User: How can a small helical binder grip a site where hydrophobic patches lie among acidic and basic side chains? The target is RuvA, a Holliday junction branch migration subunit from Petrotoga mobilis.

Target sequence: MIRKINATIEDFEDEKVLIKIGVLTLEAYPSLNVIRYFKKGDQYEFFASLEISEWNTSLYIFKDKIERDVFESLKKVSKIGPRIASKILRKTDAEEFIQMINSQDTALLSSLPGIGKKTAERLISELSNSFSAYSTGADTQSYGNNNLKEAIEALETLGFQRYEIMKVIGQLDLEDLKTEEIIKECLTRL

Starting binder: MSAREYRRMRRLLRRFLRFYGRFGVVSARVARILLALFEEPEQAERIARALRANPAFPHFVRNFQ

In silico complex, binder last:
């Protein structure tokens, strides 16, 4: 199948990106890191997945191999197709998703688009073995606090790196802080 | 920052968050919180500084101006 595409970003349109490969311009669904880090005119060797179904053909492009690998694992789960897998991985990056599975965080998984409690349990059951190779080395990363998750999302959107954010968060007493208050405390220290 | 720069940055932030919202990267709730924080002078300065240092933000401005 198509595994990599060396292409130039031509434009971003309605949830898709236009990429140029020689004389061809293709539509693709960009991964989170493509959305974050690429601009019009950038050329890159993207990781790719060509998804073919009875009624649709769609192309997905990724900056990182881990993004594509987690996407491929996600779309194999019953009731999770490529579009839902893509939407999930735009809400939580691939590494964070792996940690949710490995920590069996059903509640946090259920907050993701298209995932109910039953589906979250299925994800854990079906994906835990696939993700065990990433092992539990990140035991210090807890994402169970919804206000903390929203604050991290906000700060990453502003451009702070996760390791920077986590350092500052470690200095805070998060009890009783709402999302806005966590963001303010972090902005003061970052 | 000047009132002119503040208004420009607020407009750019709103468009940036709308772009990220279209791809589902940022939730509507988080976007509203960030925009509300931008109405506070001290937070607006910090957010603007972060956006100017954010590699994705110049790419966004180029892509959608």
């Amino acid at each position: 199948m198509i595994r990599k595409i060396n292409a130039t970003i031509e434009d971003f349109e309605d949830e898709k990106v236009l990429i140029k490969i020689g004389v061809l311009t293709l539509e693709a669904y960009p991964s989170l890191n493509v959305i974050r880090y690429f601009k019009k005119g950038d050329q890159y060797e993207f990781f790719a997945s060509l998804e073919i179904s009875e009624w649709n053909t769609s192309l997905y492009i990724f900056k990182d191999k881990i993004e594509r690998d987690v996407f491929e694992s996600l779309k194999k789960v019953s009731k999770i197709g490529p579009r839902i897998a893509s939407k999930i991985l735009r809400k939580t990056d691939a590494e964070e998703f792996i940690q949710m599975i490995n920590s069996q965080d059903t509640a946090l998984l259920s907050s993701l688009p298209g995932i109910g409690k039953k589906t979250a349990e299925r994800l854990i059951s079906e994906l835990s073995n696939s993700f065990s190779a990433y092992s539990t080395g990140a035991d210090t990363q807890s994402y169970g606090n919804n206000n903390l998750k929203e604050a991290i999302e906000a700060l990453e959107t502003l451009g702070f790196q996760r390791y920077e954010i986590m350092k500052v968060i470690g200095q805070l007493d998060l009890e009783d802080l709402k999302t806005e208050e966590i963001i303010k405390e972090c902005l003061t220290r970052l | 920052m000047s009132a002119r720069e503040y208004r420009r940055m607020r407009r750019l932030l709103r468009r940036f968050l709308r772009f990220y919202g279209r791809f589902g990267v940022v939730s509507a709730r988080v976007a509203r919180i960030l925009l509300a924080l931008f109405e506070e002078p001290e937070q607006a300065e910090r957010i603007a500084r972060a956006l100017r240092a954010n590699p994705a933000f110049p790419h966004f401005v180029r892509n959608f101006q």

Reply: It has to cover those patches while leaving nearby charges paired or in water. Initially, binder helix 1 lies against target Phe12 and Ile35, helices 2 and 3 meet the surface around target Leu158 and Leu187, and helix 4 approaches target Lys39. All structures and binding outcomes here come from computation, not experiment.

User: What does glutamine in place of Arg29 do?

Reply: The modelled interaction is about as strong, so the starting binder remains the current lead. This helix 2 position loses its salt bridge to target Glu150, which therefore seems dispensable.

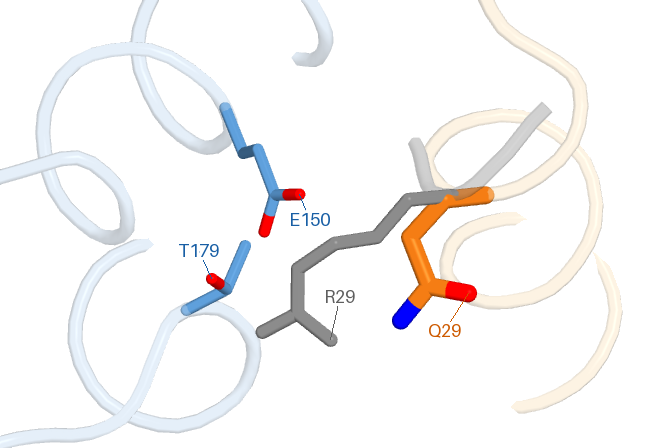
Glutamine in place of Arg29 near target Glu150 and Thr179, with the old side chain gray, the new one orange and target residues blue. These views use one predicted model apiece and draw its polar contacts as dashes; the text goes by what most predictions agree on, which may be fewer bonds.

User: What about tyrosine in place of Phe19, valine in place of Ala31, aspartate in place of Glu40 and histidine in place of Asn63?

Reply: Predicted binding hardly changes. Binder Tyr19 adds a hydrogen bond to the backbone of target Ile35, but the shorter Asp40 loses the salt bridge to target Lys184. Binder His63 retains only target Lys39, and Val31 makes no lasting contact. Gains and losses may cancel.

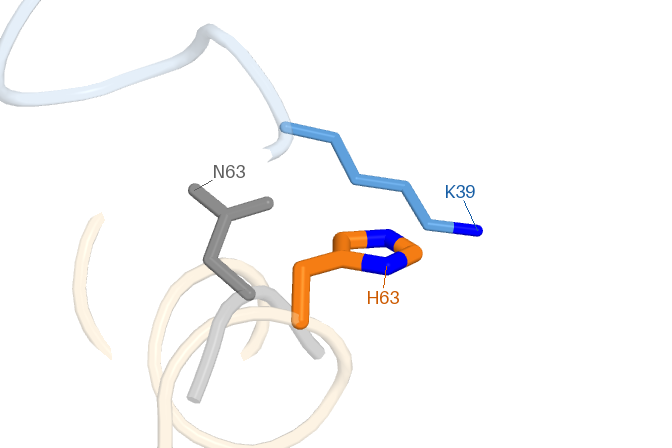
Histidine in place of Asn63 beside target Lys39, with the old binder laid onto the new pose.

User: And arginine in place of Asn63?

Reply: This mutation is computed to be neutral. The arginine still rests against target Phe12 and Lys39, trading a hydrogen bond to the target backbone at Lys40 for others at Ile35 and Phe38.

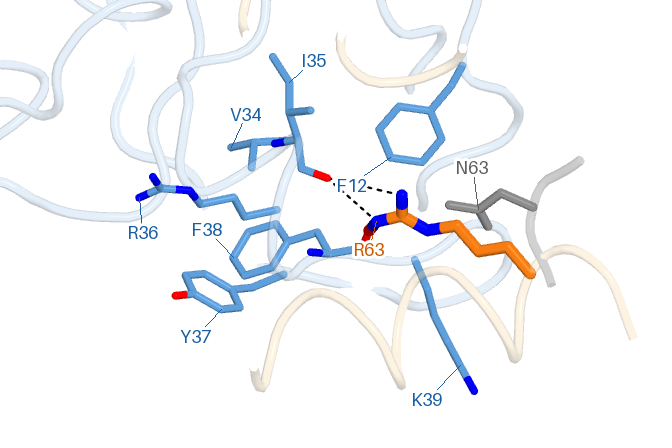
Arginine in place of Asn63, with target Phe12, Ile35, Phe38 and Lys39.

User: What happens with arginine in place of Ala36?

Reply: The modelled interaction gets stronger, and this mutant becomes the current lead. Alanine at this helix 2 position has no stable partner, whereas the long, positive arginine reaches target Glu180. That salt bridge probably explains the gain.

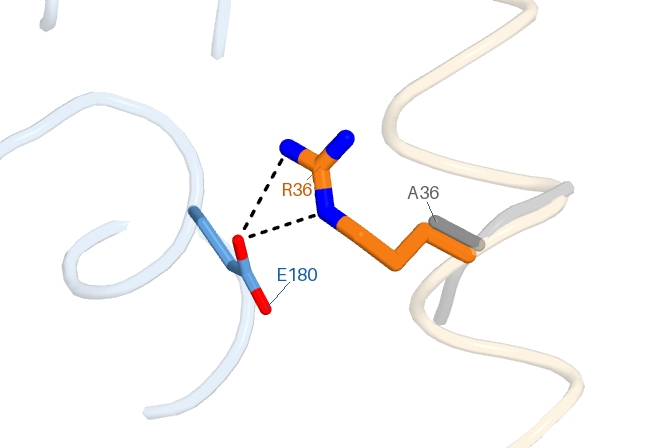
Arginine in place of Ala36, with target Glu180.

User: How about histidine in place of Arg22, glutamate in place of Gly24, lysine in place of Arg29 and leucine in place of Arg46?

Reply: The combination is computed to be unfavorable. In the binder's first loop, Glu24 pairs with target Lys87 but also approaches the negative target Glu15. Binder Leu46 loses target Thr188, while His22 hydrogen-bonds to target Asp14 and Lys29 keeps the bridge to target Glu150. Repulsion or lost packing could be responsible.

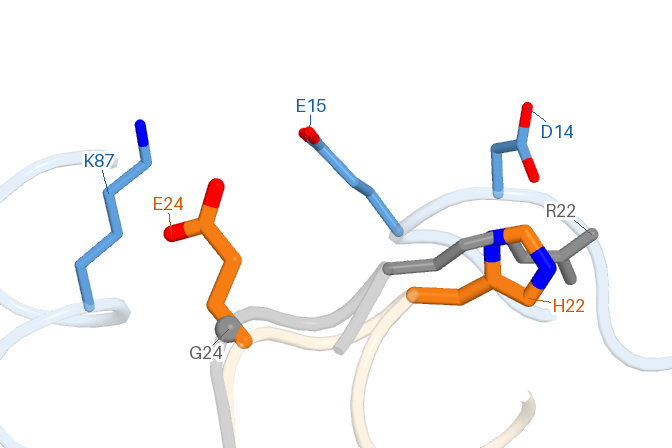
Histidine in place of Arg22 and glutamate in place of Gly24, with target Asp14, Glu15 and Lys87.

User: And leucine in place of Asn54?

Reply: This mutant is less likely to bind, by the model. The asparagine, in the loop after helix 3, hydrogen-bonds to the backbone of target Thr157 and Leu158. Leucine still fits against target Leu158 and Gly159, but its side chain cannot make those bonds, which likely accounts for the loss.

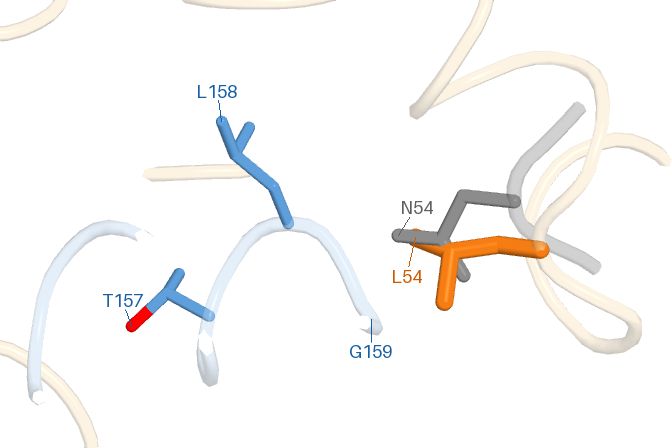
Leucine in place of Asn54, with target Thr157, Leu158 and Gly159.

User: What comes of tyrosine in place of Phe19, glutamate in place of Phe23, tyrosine in place of Ala56 and glutamine in place of Asn63?

Reply: The modelled interaction gets weaker. The binder shifts, and none of the new side chains engages firmly. Binder Phe23 normally nestles among target Glu15, Pro30, Ile35 and Arg90, where a carboxylate would plausibly suit neither the acid nor the hydrophobic surface. The other mutations may contribute too.

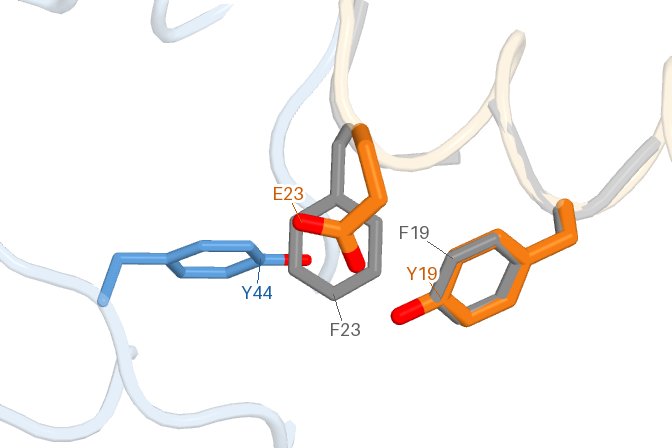
Glutamate in place of Phe23 and tyrosine in place of Phe19, with target Tyr44 and the old binder laid onto the new pose.

User: What about arginine in place of Phe64?

Reply: It is computed to be unfavorable. Near the binder's C terminus, aromatic contact with target Phe12 gives way to a hydrogen bond to that residue's backbone, apparently a poor exchange. Binder Tyr20 also loses target Ile35 and Arg36.

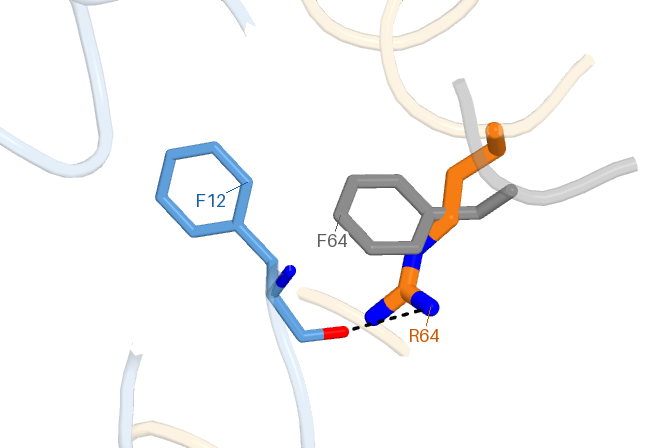
Arginine in place of Phe64, with target Phe12.

User: Suppose we have alanine in place of Val25, histidine in place of Arg29, aspartate in place of Glu40 and tyrosine in place of His59?

Reply: By the model, binding becomes less likely. Binder Tyr59 spreads along target Arg36 through Lys39 and bonds to the backbone there. However, the salt bridges to target Glu150 and Lys184 disappear, and the small Ala25 only grazes target Leu32. Earlier mutants tolerate losing either bridge, so the cost may be cumulative.

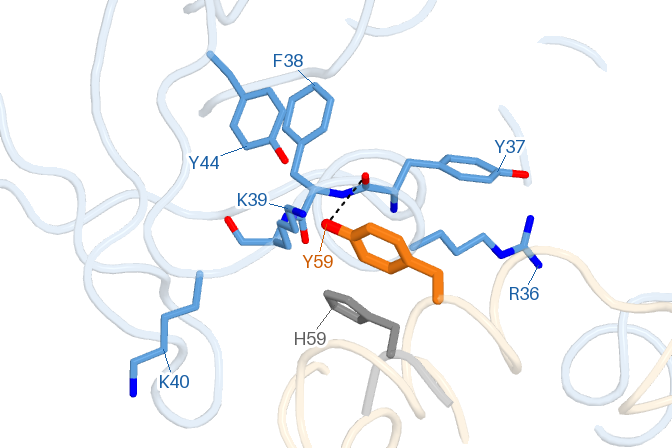
Tyrosine in place of His59, with target Arg36 through Lys40 and Tyr44.

User: And glutamine in place of Leu37?

Reply: That weakens the modelled interaction. This helix 2 leucine lies against target Glu180, Ile183 and Lys184. Glutamine gains a hydrogen bond to the backbone of target Glu180 but leaves Lys184, suggesting that this spot prefers a hydrophobic side chain despite its charged neighbors.

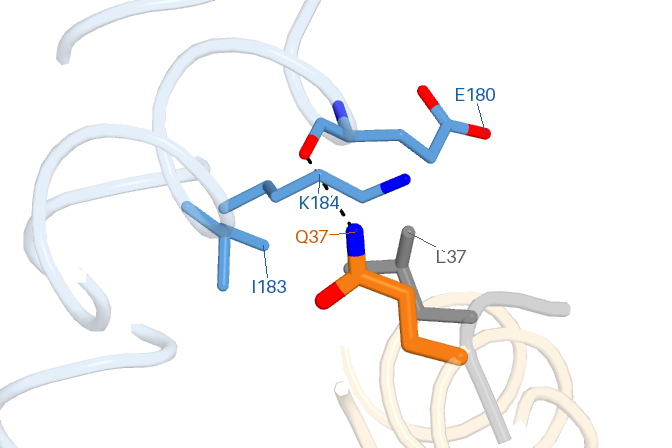
Glutamine in place of Leu37, with target Glu180, Ile183 and Lys184.

User: What about aspartate in place of Phe19, asparagine in place of Arg29, methionine in place of His59 and serine in place of Asn63?

Reply: Predicted binding holds level, and the current lead stays. Binder Asp19 gives up target Ile35, while Met59 settles against target Ile9, Phe12, Lys39 and Lys40. Binder Asn29 and Ser63 hydrogen-bond to target Glu150 and Asp11, respectively. These contacts may compensate for the missing ring.

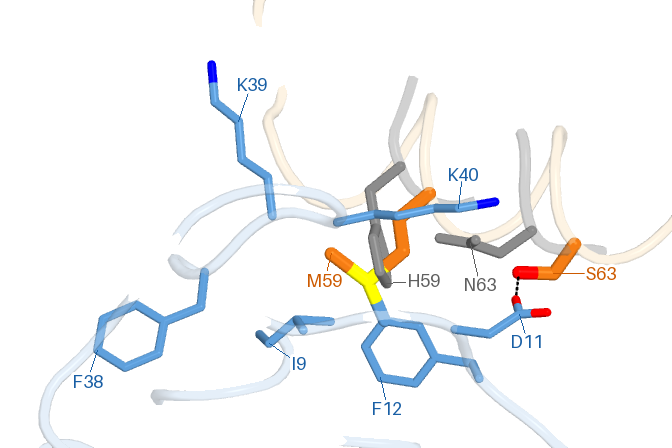
Methionine in place of His59 and serine in place of Asn63 near target Ile9, Asp11, Phe12 and Lys39, with the old binder laid onto the new pose.

User: How about tyrosine in place of each of Arg22, Glu40 and His59, with leucine in place of Val26?

Reply: Together they are computed to be unfavorable. Binder Leu26 reaches target Thr157 and Tyr59 meets target Phe12 and Lys40, while Tyr22 stays peripheral. The target's Lys184 loses its salt bridge, and its Glu153 loses hydrogen bonds with binder Ser27, which may outweigh the added packing.

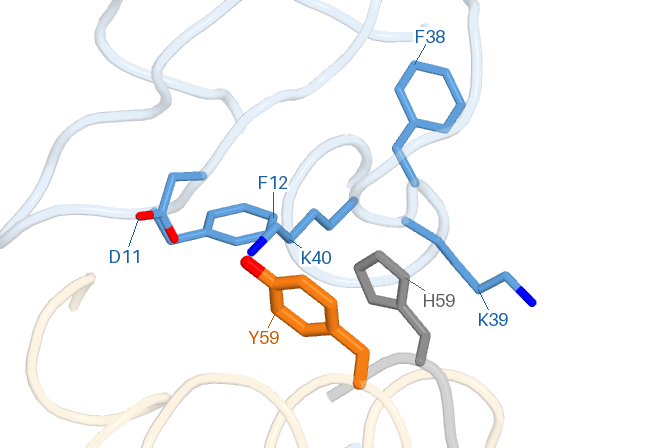
Tyrosine in place of His59, with target Phe12, Lys39 and Lys40.

User: And tryptophan in place of Gln43, with histidine in place of Asn63?

Reply: This mutant is more likely to bind, by the model, and becomes the current lead, retaining binder Arg36. On helix 3, the broad tryptophan ring covers target Leu187 as well as Lys184, while binder His63 sits more closely against target Lys39. Extra buried surface is a plausible reason, though neither mutation is tested alone.

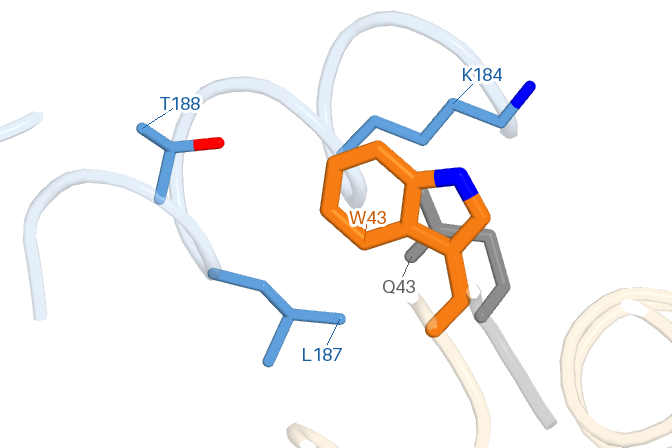
Tryptophan in place of Gln43, with target Lys184, Leu187 and Thr188.

User: What does tryptophan in place of Tyr6 do?

Reply: The modelled interaction is essentially unchanged, and the mutation is not kept. Neither ring makes lasting contact with the target from this early part of helix 1.

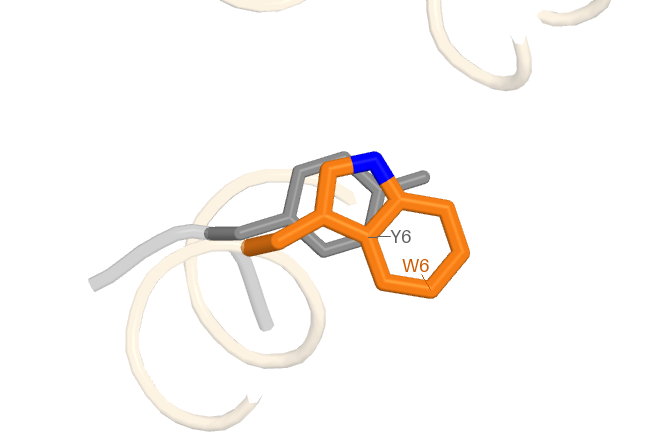
Tryptophan in place of Tyr6, with no target residue close enough to draw.

User: What about isoleucine in place of both Phe23 and His59?

Reply: The model makes this mutant less likely to bind. The binder moves to another surface, with its Ile23 against target Ile98, Gln99 and Asn102, and its Ile59 against target Glu96 and Leu108. Branched side chains may fit the original site less well than flat rings, but the two effects cannot be separated.

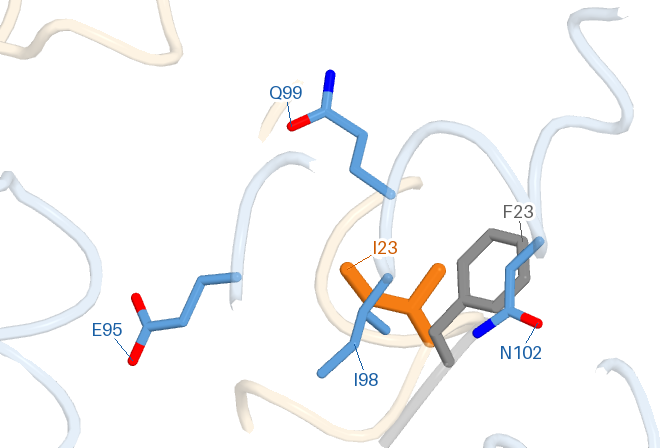
Isoleucine in place of Phe23 near target Ile98, Gln99 and Asn102, with the old binder laid onto the new pose.

User: And tyrosine in place of Phe23, with arginine in place of His63?

Reply: The pair is computed to be about neutral, so the current lead stands. Binder Tyr23 preserves the ring's contacts and adds hydrogen bonds to the target backbone at Glu13, Asp14 and Lys16, while Arg63 lets go of target Lys39. Either aromatic ring seems acceptable at position 23.

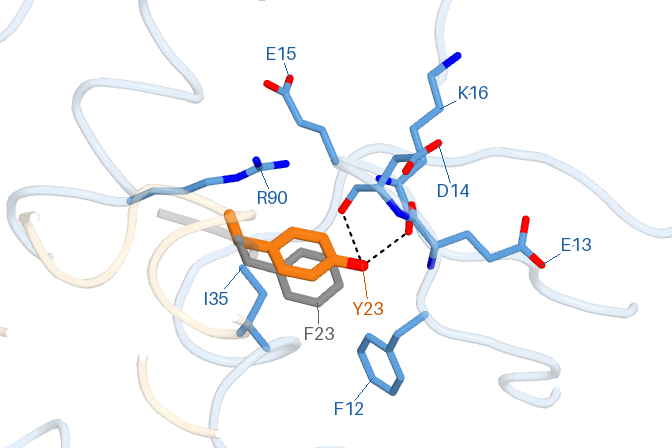
Tyrosine in place of Phe23, with target Phe12 through Lys16, Ile35 and Arg90.

User: What happens with tyrosine in place of Phe16, leucine in place of Tyr20, serine in place of Val25 and asparagine in place of Pro58?

Reply: The set is computed to be favorable and gives the new current lead. Binder Ser25 exchanges contacts with target Leu32 and Lys91 for a hydrogen bond to the backbone of target Arg90, and binder Leu34 gains target Thr157. The binder's Tyr16 and Leu20 only brush the target, and its Asn58 has no stable partner. The contacts do not clearly explain the gain.

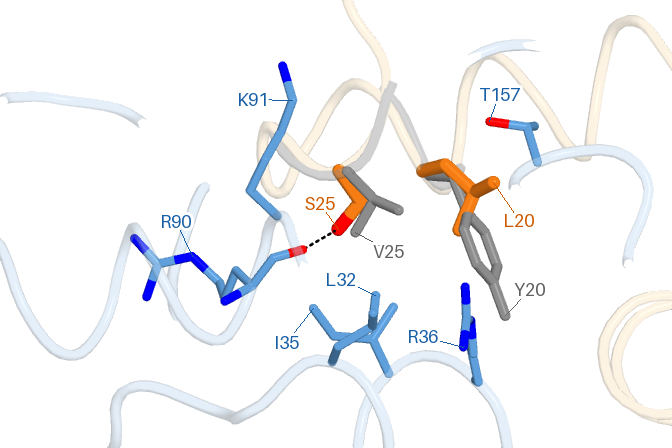
Serine in place of Val25 and leucine in place of Tyr20, with target Leu32, Ile35, Arg90 and Thr157.

User: Which design is best overall?

Reply: That last mutant, which is far more likely to bind than the starting binder, by the model. It carries Tyr16, Leu20, Ser25, Arg36, Trp43, Asn58 and His63.

Final binder: MSAREYRRMRRLLRRYLRFLGRFGSVSARVARILLRLFEEPEWAERIARALRANPAFNHFVRHFQ

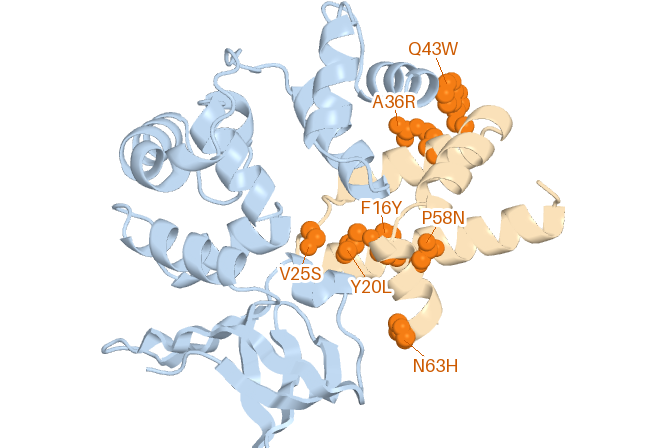
The final complex, with the target pale blue, the binder pale orange and side chains that differ from the start as orange spheres.

User: So what does this target want from a binder?

Reply: The predictions favor an aromatic ring at binder position 23, among target Phe12, Pro30 and Ile35, with binder Phe64 also covering target Phe12. On the other patch, they favor hydrophobic binder Leu37 against target Ile183. Binder Leu34, Ile47 and Leu51 surround target Leu158, though they are never varied.

Around these patches, the predictions favor well-placed polar groups: binder Arg36 opposite target Glu180, and binder Asn54 bonding to the target backbone at Thr157 and Leu158. Binder Trp43, His63 and Ser25 are supported only as parts of combinations, while binder positions 6, 29 and 63 tolerate some change.

They argue against making binder Leu37 polar, Phe64 charged or Asn54 hydrophobic. Removing the ring at position 23 also looks risky, since both mutants lacking it shift position and are predicted to bind more weakly.